# Minibinder swaps against an invasion associated locus B family protein

The target was an invasion associated locus B family protein from Sphingomonadaceae.

Target sequence: MAVAAEPSAAPPHERHGDWEVVCAVAGKATKCSAVQRQATTATSGHEMQRVLAMELVAVPDGAVGTLLTPFGVDLASGLVLKLNTSGPPLPFKTCLPSGCVVPLQFGKEAVRSLRKETLLRISFVTAGDGRRIDLPVSLKGLGQALDRAGVLAGTSR

Starting binder sequence: MTLREALEIAKKALEHPERITEEEARRKLDALKETSDMAFMYHEMVETLEEGGATRERLVMYLEALVDIYEDFPD

This is the structural model for those sequences.
Amino acid sequence: MAVAAEPSAAPPHERHGDWEVVCAVAGKATKCSAVQRQATTATSGHEMQRVLAMELVAVPDGAVGTLLTPFGVDLASGLVLKLNTSGPPLPFKTCLPSGCVVPLQFGKEAVRSLRKETLLRISFVTAGDGRRIDLPVSLKGLGQALDRAGVLAGTSR
Amino acid sequence: MTLREALEIAKKALEHPERITEEEARRKLDALKETSDMAFMYHEMVETLEEGGATRERLVMYLEALVDIYEDFPD
Repeated sequence: MAVAAEPSAAPPHERHGDWEVVCAVAGKATKCSAVQRQATTATSGHEMQRVLAMELVAVPDGAVGTLLTPFGVDLASGLVLKLNTSGPPLPFKTCLPSGCVVPLQFGKEAVRSLRKETLLRISFVTAGDGRRIDLPVSLKGLGQALDRAGVLAGTSR
Repeated sequence: MTLREALEIAKKALEHPERITEEEARRKLDALKETSDMAFMYHEMVETLEEGGATRERLVMYLEALVDIYEDFPD
């Protein structure tokens, strides 16, 4: 039986599979996105590496969003998304205290695939030893989370 | 105000980031948030600002990052 998140009166978060709808007020607007956060597995066994986070928002021509990766990444190599096939390397834009940032942009066809498939893989190269790492990102619930974020983002108002 | 206008204002201020006060950085970040259809790093920034951990330097850093991100997106 699911247990309510009783200790927190934090902003509402609605969960759909492995994705969460997160909303915040921005002036007169409510901004909502579908979010997945996860901890990456430590490669050396010395420490758990930072949370991997992906935020996505549906837009008329598809979806846009942001991927935050762990530190220790070879930024020059970029990051590859693998859904059915590998896409081109995407550039890292900058690194913030919470991780390194890769902006995401998906067309309508890509969003259709994201809603249909259950797994996205991200691939990048570590800075230290140059190893290519693949991390799975579950897509279960993403479609529902995107739809719900759109409703909550003031399209209902 | 449009997102484009908010971006131009932010870019002008960022010509001298050391001169941007905490209050100015907050106002410019708010303008980007209000005029954007997308929540790029929005929750990361909201958590920082609401928890009181934001410094002038961190706010300017987020402002720089968002300007960079929005310039990659189509108008």

All structures and effects on binding described here were computed, and none was measured in an experiment.

## 1. Glu47→Pro

After Glu47→Pro, the binder showed a predicted loss in affinity relative to its parent, the starting design. Glu47, in helix 3, had only grazed target Arg37, and the mutant could not be placed reliably. Proline lacks a backbone amide hydrogen, so a disturbed helix probably mattered more than that marginal contact.

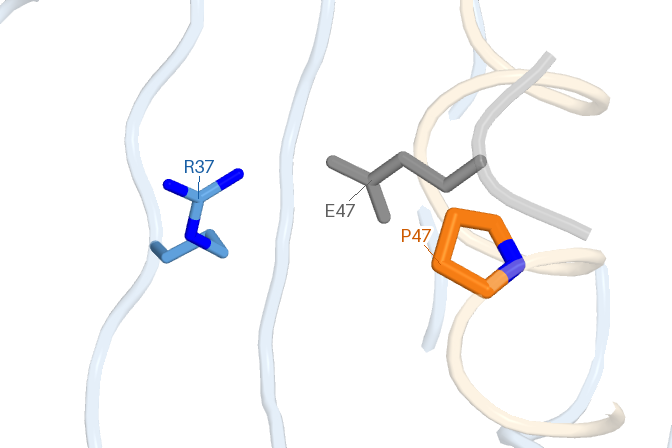
Glu47→Pro beside target Arg37, with the old side chain gray, the new one orange and the target residue blue. Each close-up shows one of several predicted models, with close polar atoms joined by dashes; the text counts only contacts that most of the models share.

## 2. Asp37→Gly + His43→Leu

Put simply, Asp37→Gly + His43→Leu was predicted to make the binder stick far less tightly. Asp37, in a loop, had brushed target Lys31 and Val57, while His43 in helix 3 had rested on target Val22. No dependable binding arrangement emerged, and this mutant alone could not separate the two swaps.

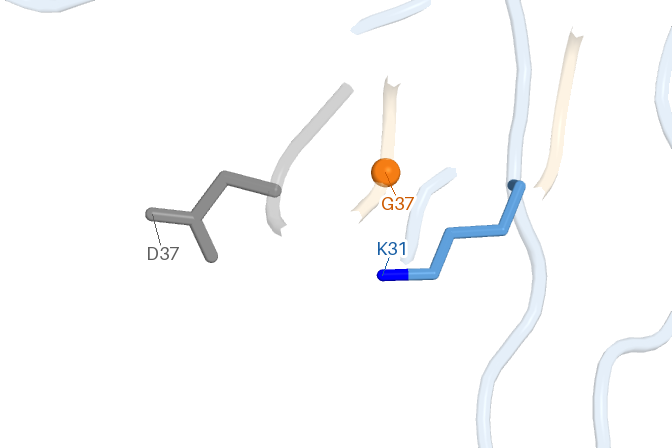
Asp37→Gly near target Lys31, with the mutant laid onto the parent's pose.

## 3. Ile69→Ala

In the Ile69→Ala mutant, predicted recognition of the target was much poorer. Ile69 in helix 4 had lain against Val101 on a target strand. The mutant's position was uncertain, but cutting a branched side chain back to a methyl group probably removed useful hydrophobic packing.

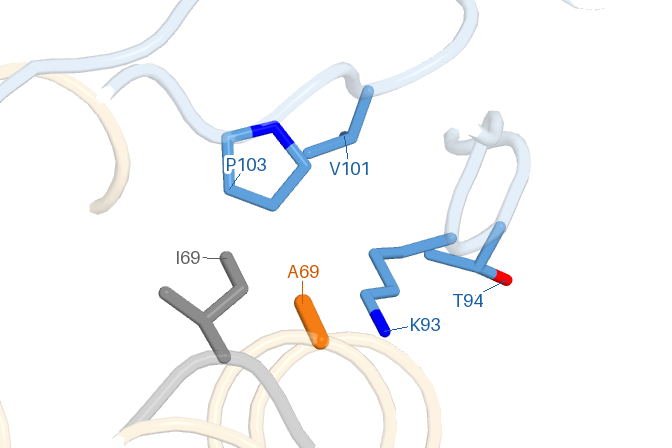
Ile69→Ala with target Lys93, Thr94, Val101 and Pro103.

## 4. Glu34→Ser

Glu34→Ser lowered the computed affinity. Glu34 in helix 2 had leaned on target Ala26 and Gly27. Serine may have been too short to cover these small residues, although there was no trustworthy model of the complex to confirm this. The starting design remained the parent.

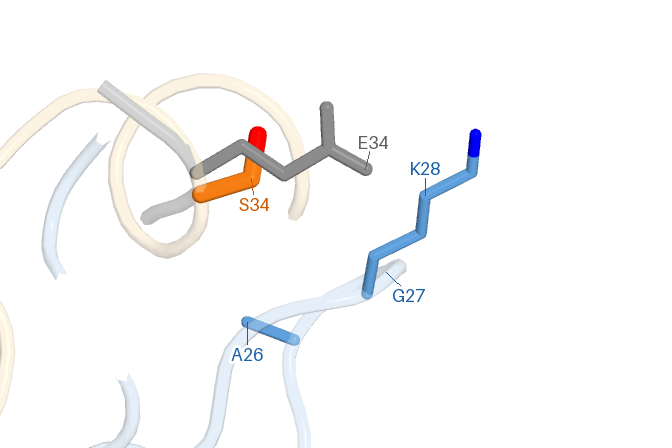
Glu34→Ser with target Ala26, Gly27 and Lys28.

## 5. Thr48→Asp + Leu66→Phe

After Thr48→Asp + Leu66→Phe, the binder showed a large predicted gain in affinity and became the new parent. Neither original residue had touched the target consistently. Now Asp48 in helix 3 sat against Pro97 in a target loop, and Phe66 in helix 4 skimmed target Leu96.

Elsewhere, binder Lys33 gained a hydrogen bond to the target's Val25 backbone and contact with its Ala26, and binder Asp37 settled onto target Val57. The binder's Ser36, Met38 and Tyr42 lost contacts with target Lys31, Val64 and Ala24, respectively. The benefit may have come from this wider adjustment, and neither swap could be credited alone.

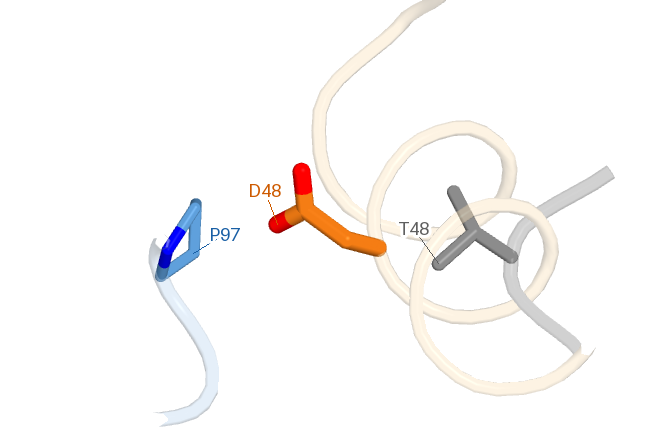
Thr48→Asp beside target Pro97.

## 6. Ala39→Lys + Met41→Asp

Ala39→Lys + Met41→Asp was predicted to loosen the binder's hold greatly. In helix 3, Ala39 had nestled against target Val22, Cys23 and Ala24, and Met41 against target Thr66 and Leu68. Both had made backbone hydrogen bonds to target Glu55. The mutant had no convincing placement, plausibly because lysine crowded a tight space and aspartate brought charge to a largely nonpolar patch.

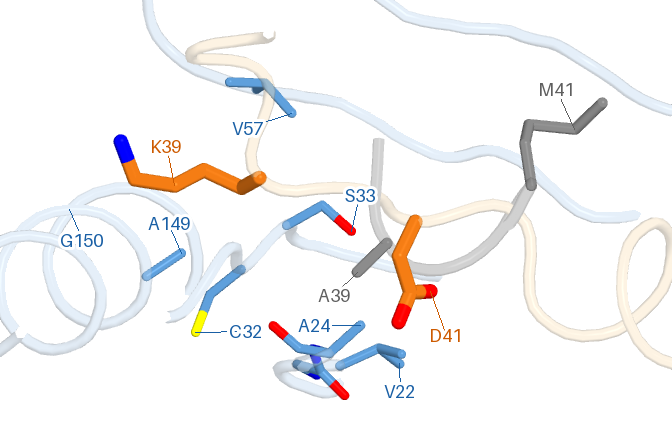
Ala39→Lys + Met41→Asp laid onto the parent's pose, near target residues including Val22, Cys23, Ala24 and Val57.

## 7. Ala39→Ser + Phe40→Met

In the Ala39→Ser + Phe40→Met mutant, modelled recognition was poorer. Ser39 kept target Val22 and Cys23 but lost Ala24. Phe40 had spanned target Val35, Arg37, Ala53, Glu55 and Leu68, whereas methionine gave up Arg37 and reached target Met54. Both backbone bonds to Glu55 survived, suggesting a poorer side-chain fit from the polar serine, the flexible methionine or both.

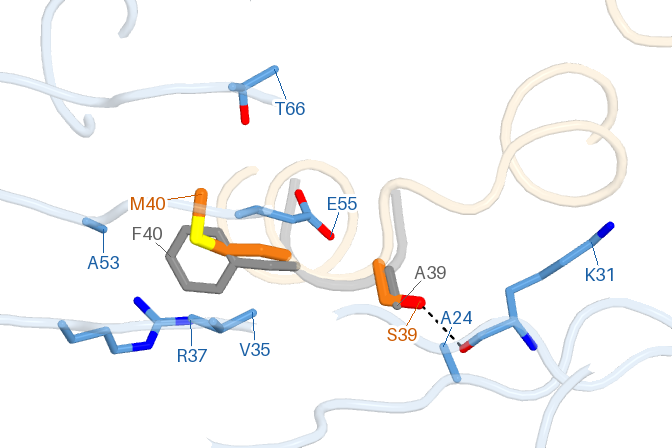
Ala39→Ser + Phe40→Met with target residues including Ala24, Val35, Arg37, Ala53 and Glu55.

## 8. His43→Leu

His43→Leu on its own sharply lowered predicted affinity. His43 had hydrogen-bonded to the backbone of target Cys23 and pressed against target Ala24. Leucine, whose side chain cannot form such a bond, found no lasting contact. The binder shifted, and its Lys33 and Glu34 lost their hydrogen bonds to the target, so histidine probably helped to fix its position.

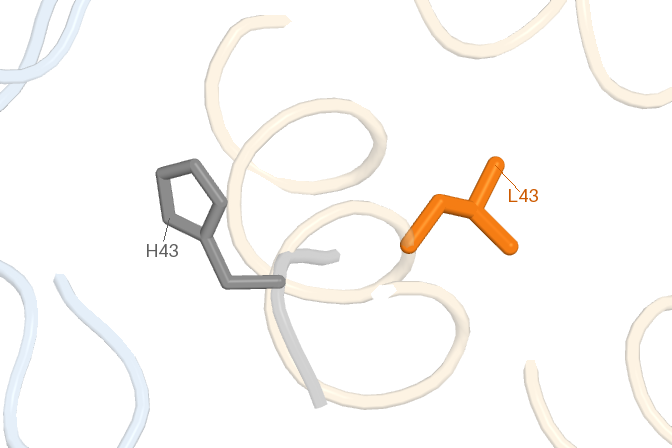
His43→Leu, with the parent laid onto the mutant's pose.

## 9. Met38→Arg + Asp48→Val

After Met38→Arg + Asp48→Val, the binder showed a large computed loss in affinity. Loop residue Met38 had lain across target Glu55, Gly65 and Thr66, and binder Asp48 had met target Pro97. Arginine might in principle pair with Glu55, but the modelled complex was too uncertain to show this or to assign blame.

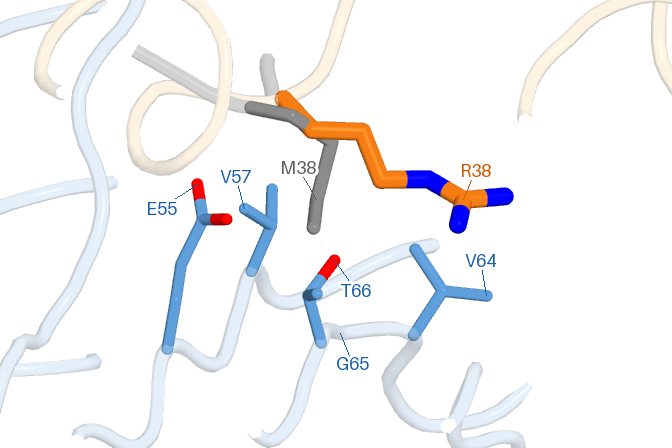
Met38→Arg with target Glu55, Val57, Val64, Gly65 and Thr66.

## 10. Phe40→Leu

Put simply, Phe40→Leu was expected to make the binder stick much less tightly. Leucine retained the backbone bond and packing with target Glu55 but no longer engaged target Val35, Arg37, Ala53 or Leu68. The neighbouring binder residues Met38 and Ala39 also lost packing. Hydrophobicity alone apparently could not replace the broad aromatic ring.

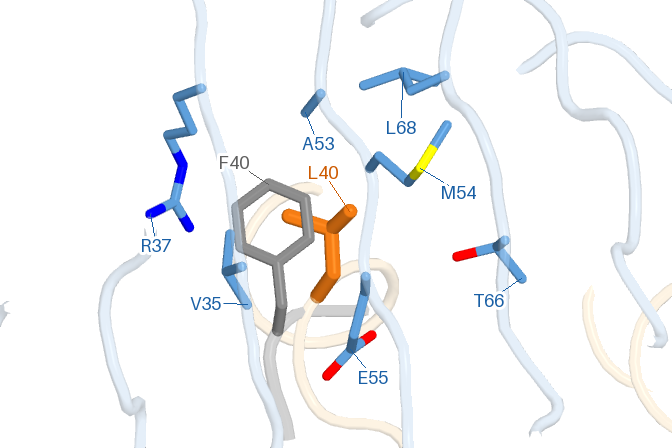
Phe40→Leu with target residues including Val35, Arg37, Ala53, Glu55 and Leu68.

## 11. Lys33→Ala + Glu44→His

In the Lys33→Ala + Glu44→His mutant, predicted recognition was poorer. Alanine in helix 2 lost the hydrogen bond to the target's Val25 backbone and only brushed its Ala26 and Lys31. Glu44 in helix 3 had formed a salt bridge with target Arg50 and touched target Ser98. Histidine hydrogen-bonded to Ser98 but lacked the bridge. Either missing interaction could have outweighed the contacts gained elsewhere.

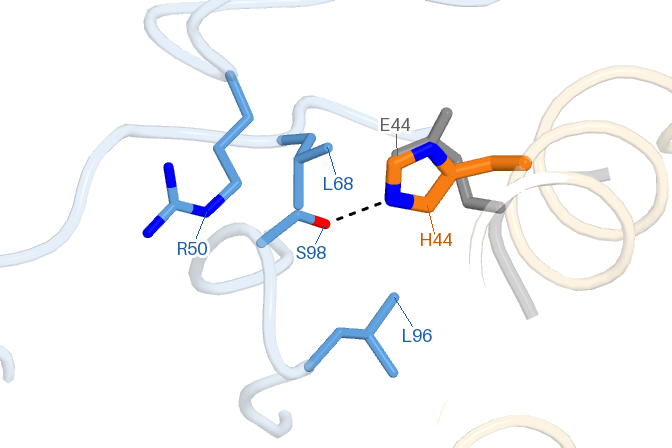
Glu44→His with target Arg50, Leu68, Leu96 and Ser98.

## 12. Met38→Val + Pro74→Val

Met38→Val + Pro74→Val greatly lowered modelled affinity. Neither valine kept a stable contact, so the binder's loops lost both methionine's packing around target Gly65 and proline's against target Val64. Binder Met41 also lost its backbone bond to target Glu55. Valine probably lacked methionine's reach, though removing the rigid proline may have contributed.

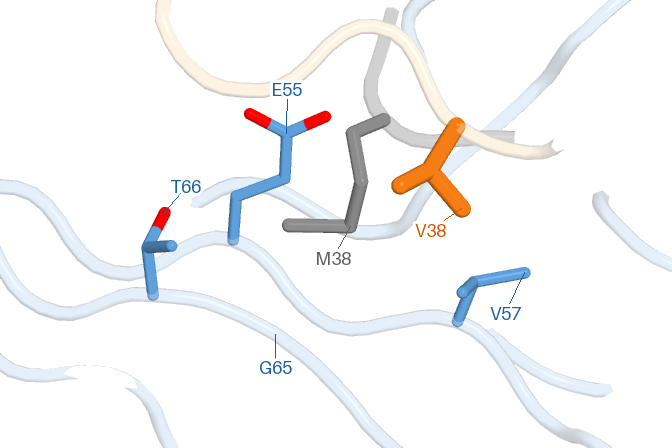
Met38→Val with target Glu55, Val57, Gly65 and Thr66.

## 13. Asp37→Gly

After Asp37→Gly alone, the binder showed a predicted gain in affinity, and the swap joined Asp48 and Phe66 in the parent. Aspartate had rested on target Val57, whereas glycine lightly touched target Lys31, Cys32, Ser33, Glu55 and Val57. Binder Met38 traded target Thr66 for Val64, and binder Glu34 lost its backbone bond to target Lys31.

Glycine may have let the loop settle more comfortably, or relieved repulsion near target Glu55. Together with mutant 8, this pointed to His43→Leu as the liability in mutant 2, although that had a different parent.

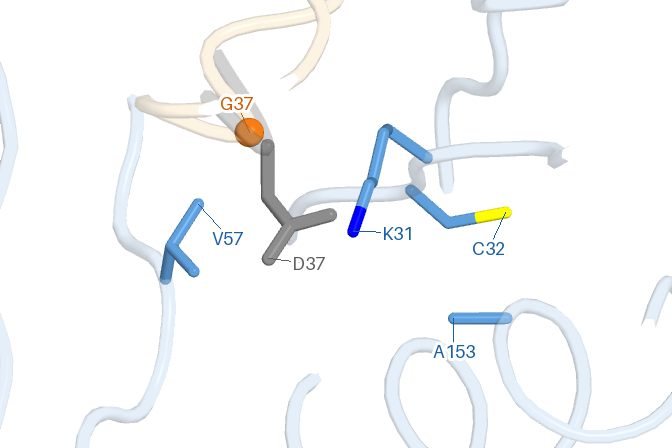
Asp37→Gly with target Lys31, Cys32, Val57 and Ala153.

## 14. Phe40→Val

Phe40→Val was predicted to leave the binder far less tightly attached. Valine still met target Val35 and Glu55 and kept the backbone bond, but fell short of target Arg37, Ala53 and Leu68. Binder Ala39 also slipped off target Cys23 and Ala24. As with leucine, a smaller aliphatic group seemed unable to cover this face of the target's strands.

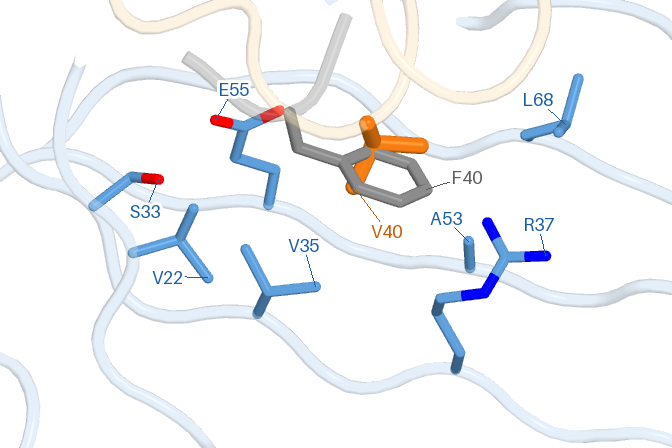
Phe40→Val with target residues including Val35, Arg37, Ala53, Glu55 and Leu68.

## 15. Asp72→Ser + Phe73→Asn

In the Asp72→Ser + Phe73→Asn mutant, computed recognition was much poorer. In the binder's terminal loop, Asp72 had made a salt bridge with target Lys93 and a backbone hydrogen bond to target Gln105. Serine merely grazed target Pro103 and Gln105. Phe73 had covered target Val64, Gly65 and Gln105, of which asparagine kept only Val64. Binder Glu71 also lost its bridge to Lys93, so both charge pairing and packing may have mattered.

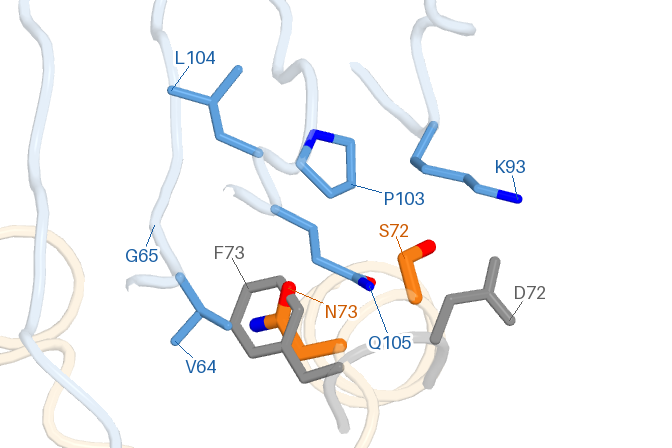
Asp72→Ser + Phe73→Asn with target residues including Val64, Gly65, Lys93, Pro103 and Gln105.

## 16. Lys33→Arg + Met41→Ala

Lys33→Arg + Met41→Ala steeply lowered predicted affinity. Arginine kept the positive charge but lay on target Ala26, giving up lysine's contact with target Ala24 and bond to target Val25. Alanine preserved the backbone bond to target Glu55 but lost target Thr66 and Leu68. That missing packing was a plausible cause, though neither swap was isolated.

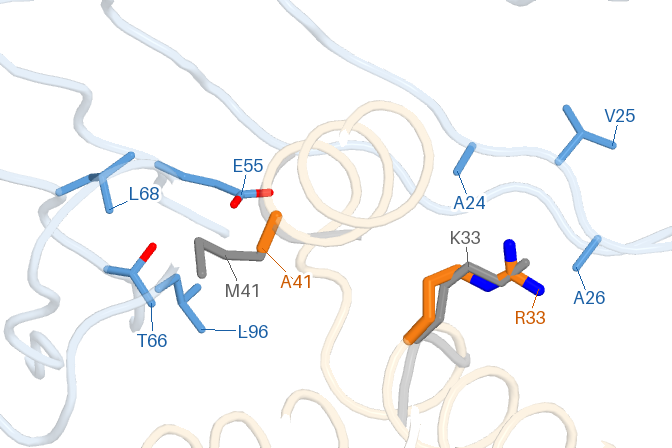
Lys33→Arg + Met41→Ala with target residues including Ala24, Val25, Ala26, Thr66 and Leu68.

## 17. Asp72→Thr

After Asp72→Thr, predicted affinity was roughly at parity with the parent, which was retained. Threonine kept the backbone bond to target Gln105, added another hydrogen bond to it, and leaned on target Lys93 and Pro103. Binder positions 71 and 72 both lost their salt bridges to Lys93, so those bridges were apparently either minor or offset by the new contacts.

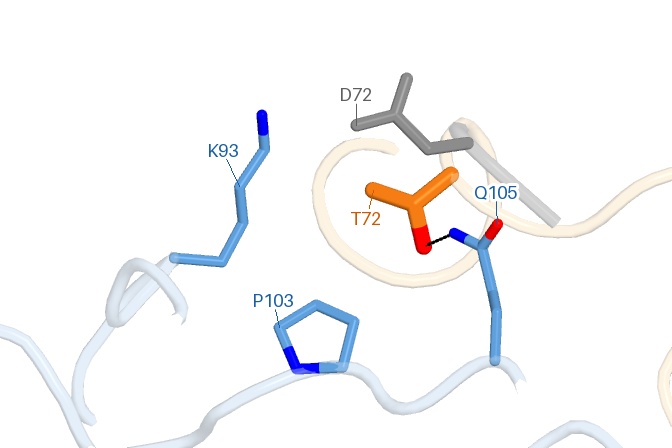
Asp72→Thr with target Lys93, Pro103 and Gln105.

## 18. Met41→Leu + Phe73→Tyr

Put simply, Met41→Leu + Phe73→Tyr was predicted to make the binder stick far less tightly. Like alanine, leucine kept the backbone bond to target Glu55 but lost target Thr66 and Leu68, suggesting that methionine's long, unbranched shape mattered. Tyrosine stayed on target Val64 and Gly65 and hydrogen-bonded to the latter's backbone, but lost target Gln105, so it may have shared responsibility.

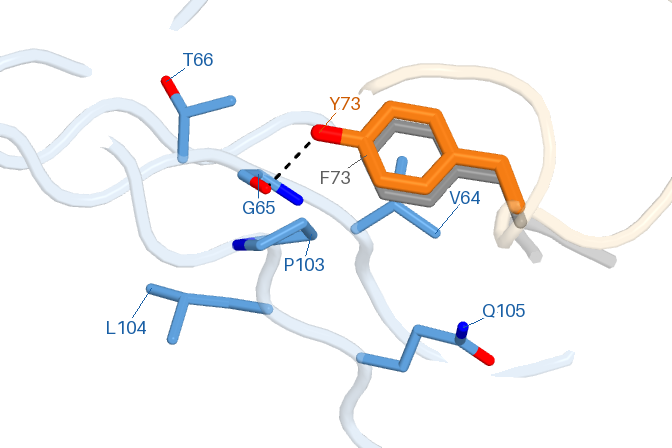
Phe73→Tyr with target residues including Val64, Gly65, Pro103 and Gln105.

## The best design and what the predictions favored

Mutant 13 was best overall. It carried Asp37→Gly + Thr48→Asp + Leu66→Phe and was predicted to bind far better than the starting design.

Final binder sequence: MTLREALEIAKKALEHPERITEEEARRKLDALKETSGMAFMYHEMVEDLEEGGATRERLVMYLEAFVDIYEDFPD

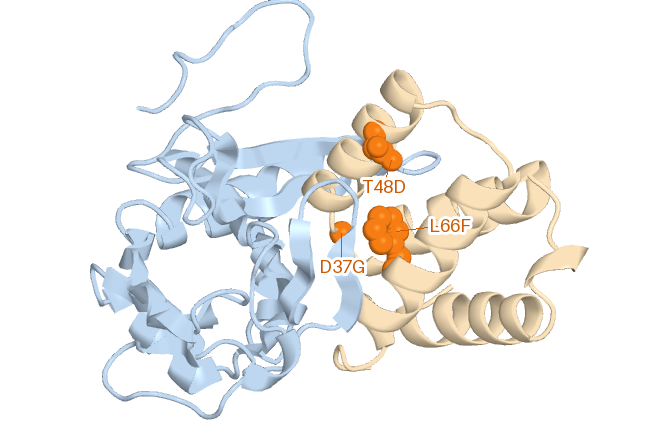
The final complex, with the target pale blue, the binder pale orange and side chains that differ from the start as orange spheres.

The predictions favored an interface centred on binder positions 39 to 41, whose backbone bonded to target Glu55. The preferred side chains there were a small alanine at 39, an aromatic phenylalanine at 40 and a long methionine at 41. Nearby, they favored glycine at 37, methionine at 38 and a hydrogen-bonding histidine at 43.

Further out, the favored binder placed Lys33 and Glu34 along the target's Ala24 to Ala26 stretch, Glu44 opposite target Arg50, Ile69 on target Val101, and Phe73 and Pro74 on target Val64. Binder Asp48 and Phe66 helped as a pair, and position 72 accepted aspartate or threonine. Only the preferences at 34, 37, 40, 43, 47, 69 and 72 rested on single swaps, leaving the others less certain.

The predictions argued against shrinking the hydrophobic anchors, adding charge at 38, 39 or 41, replacing the histidine with leucine, or putting proline within helix 3.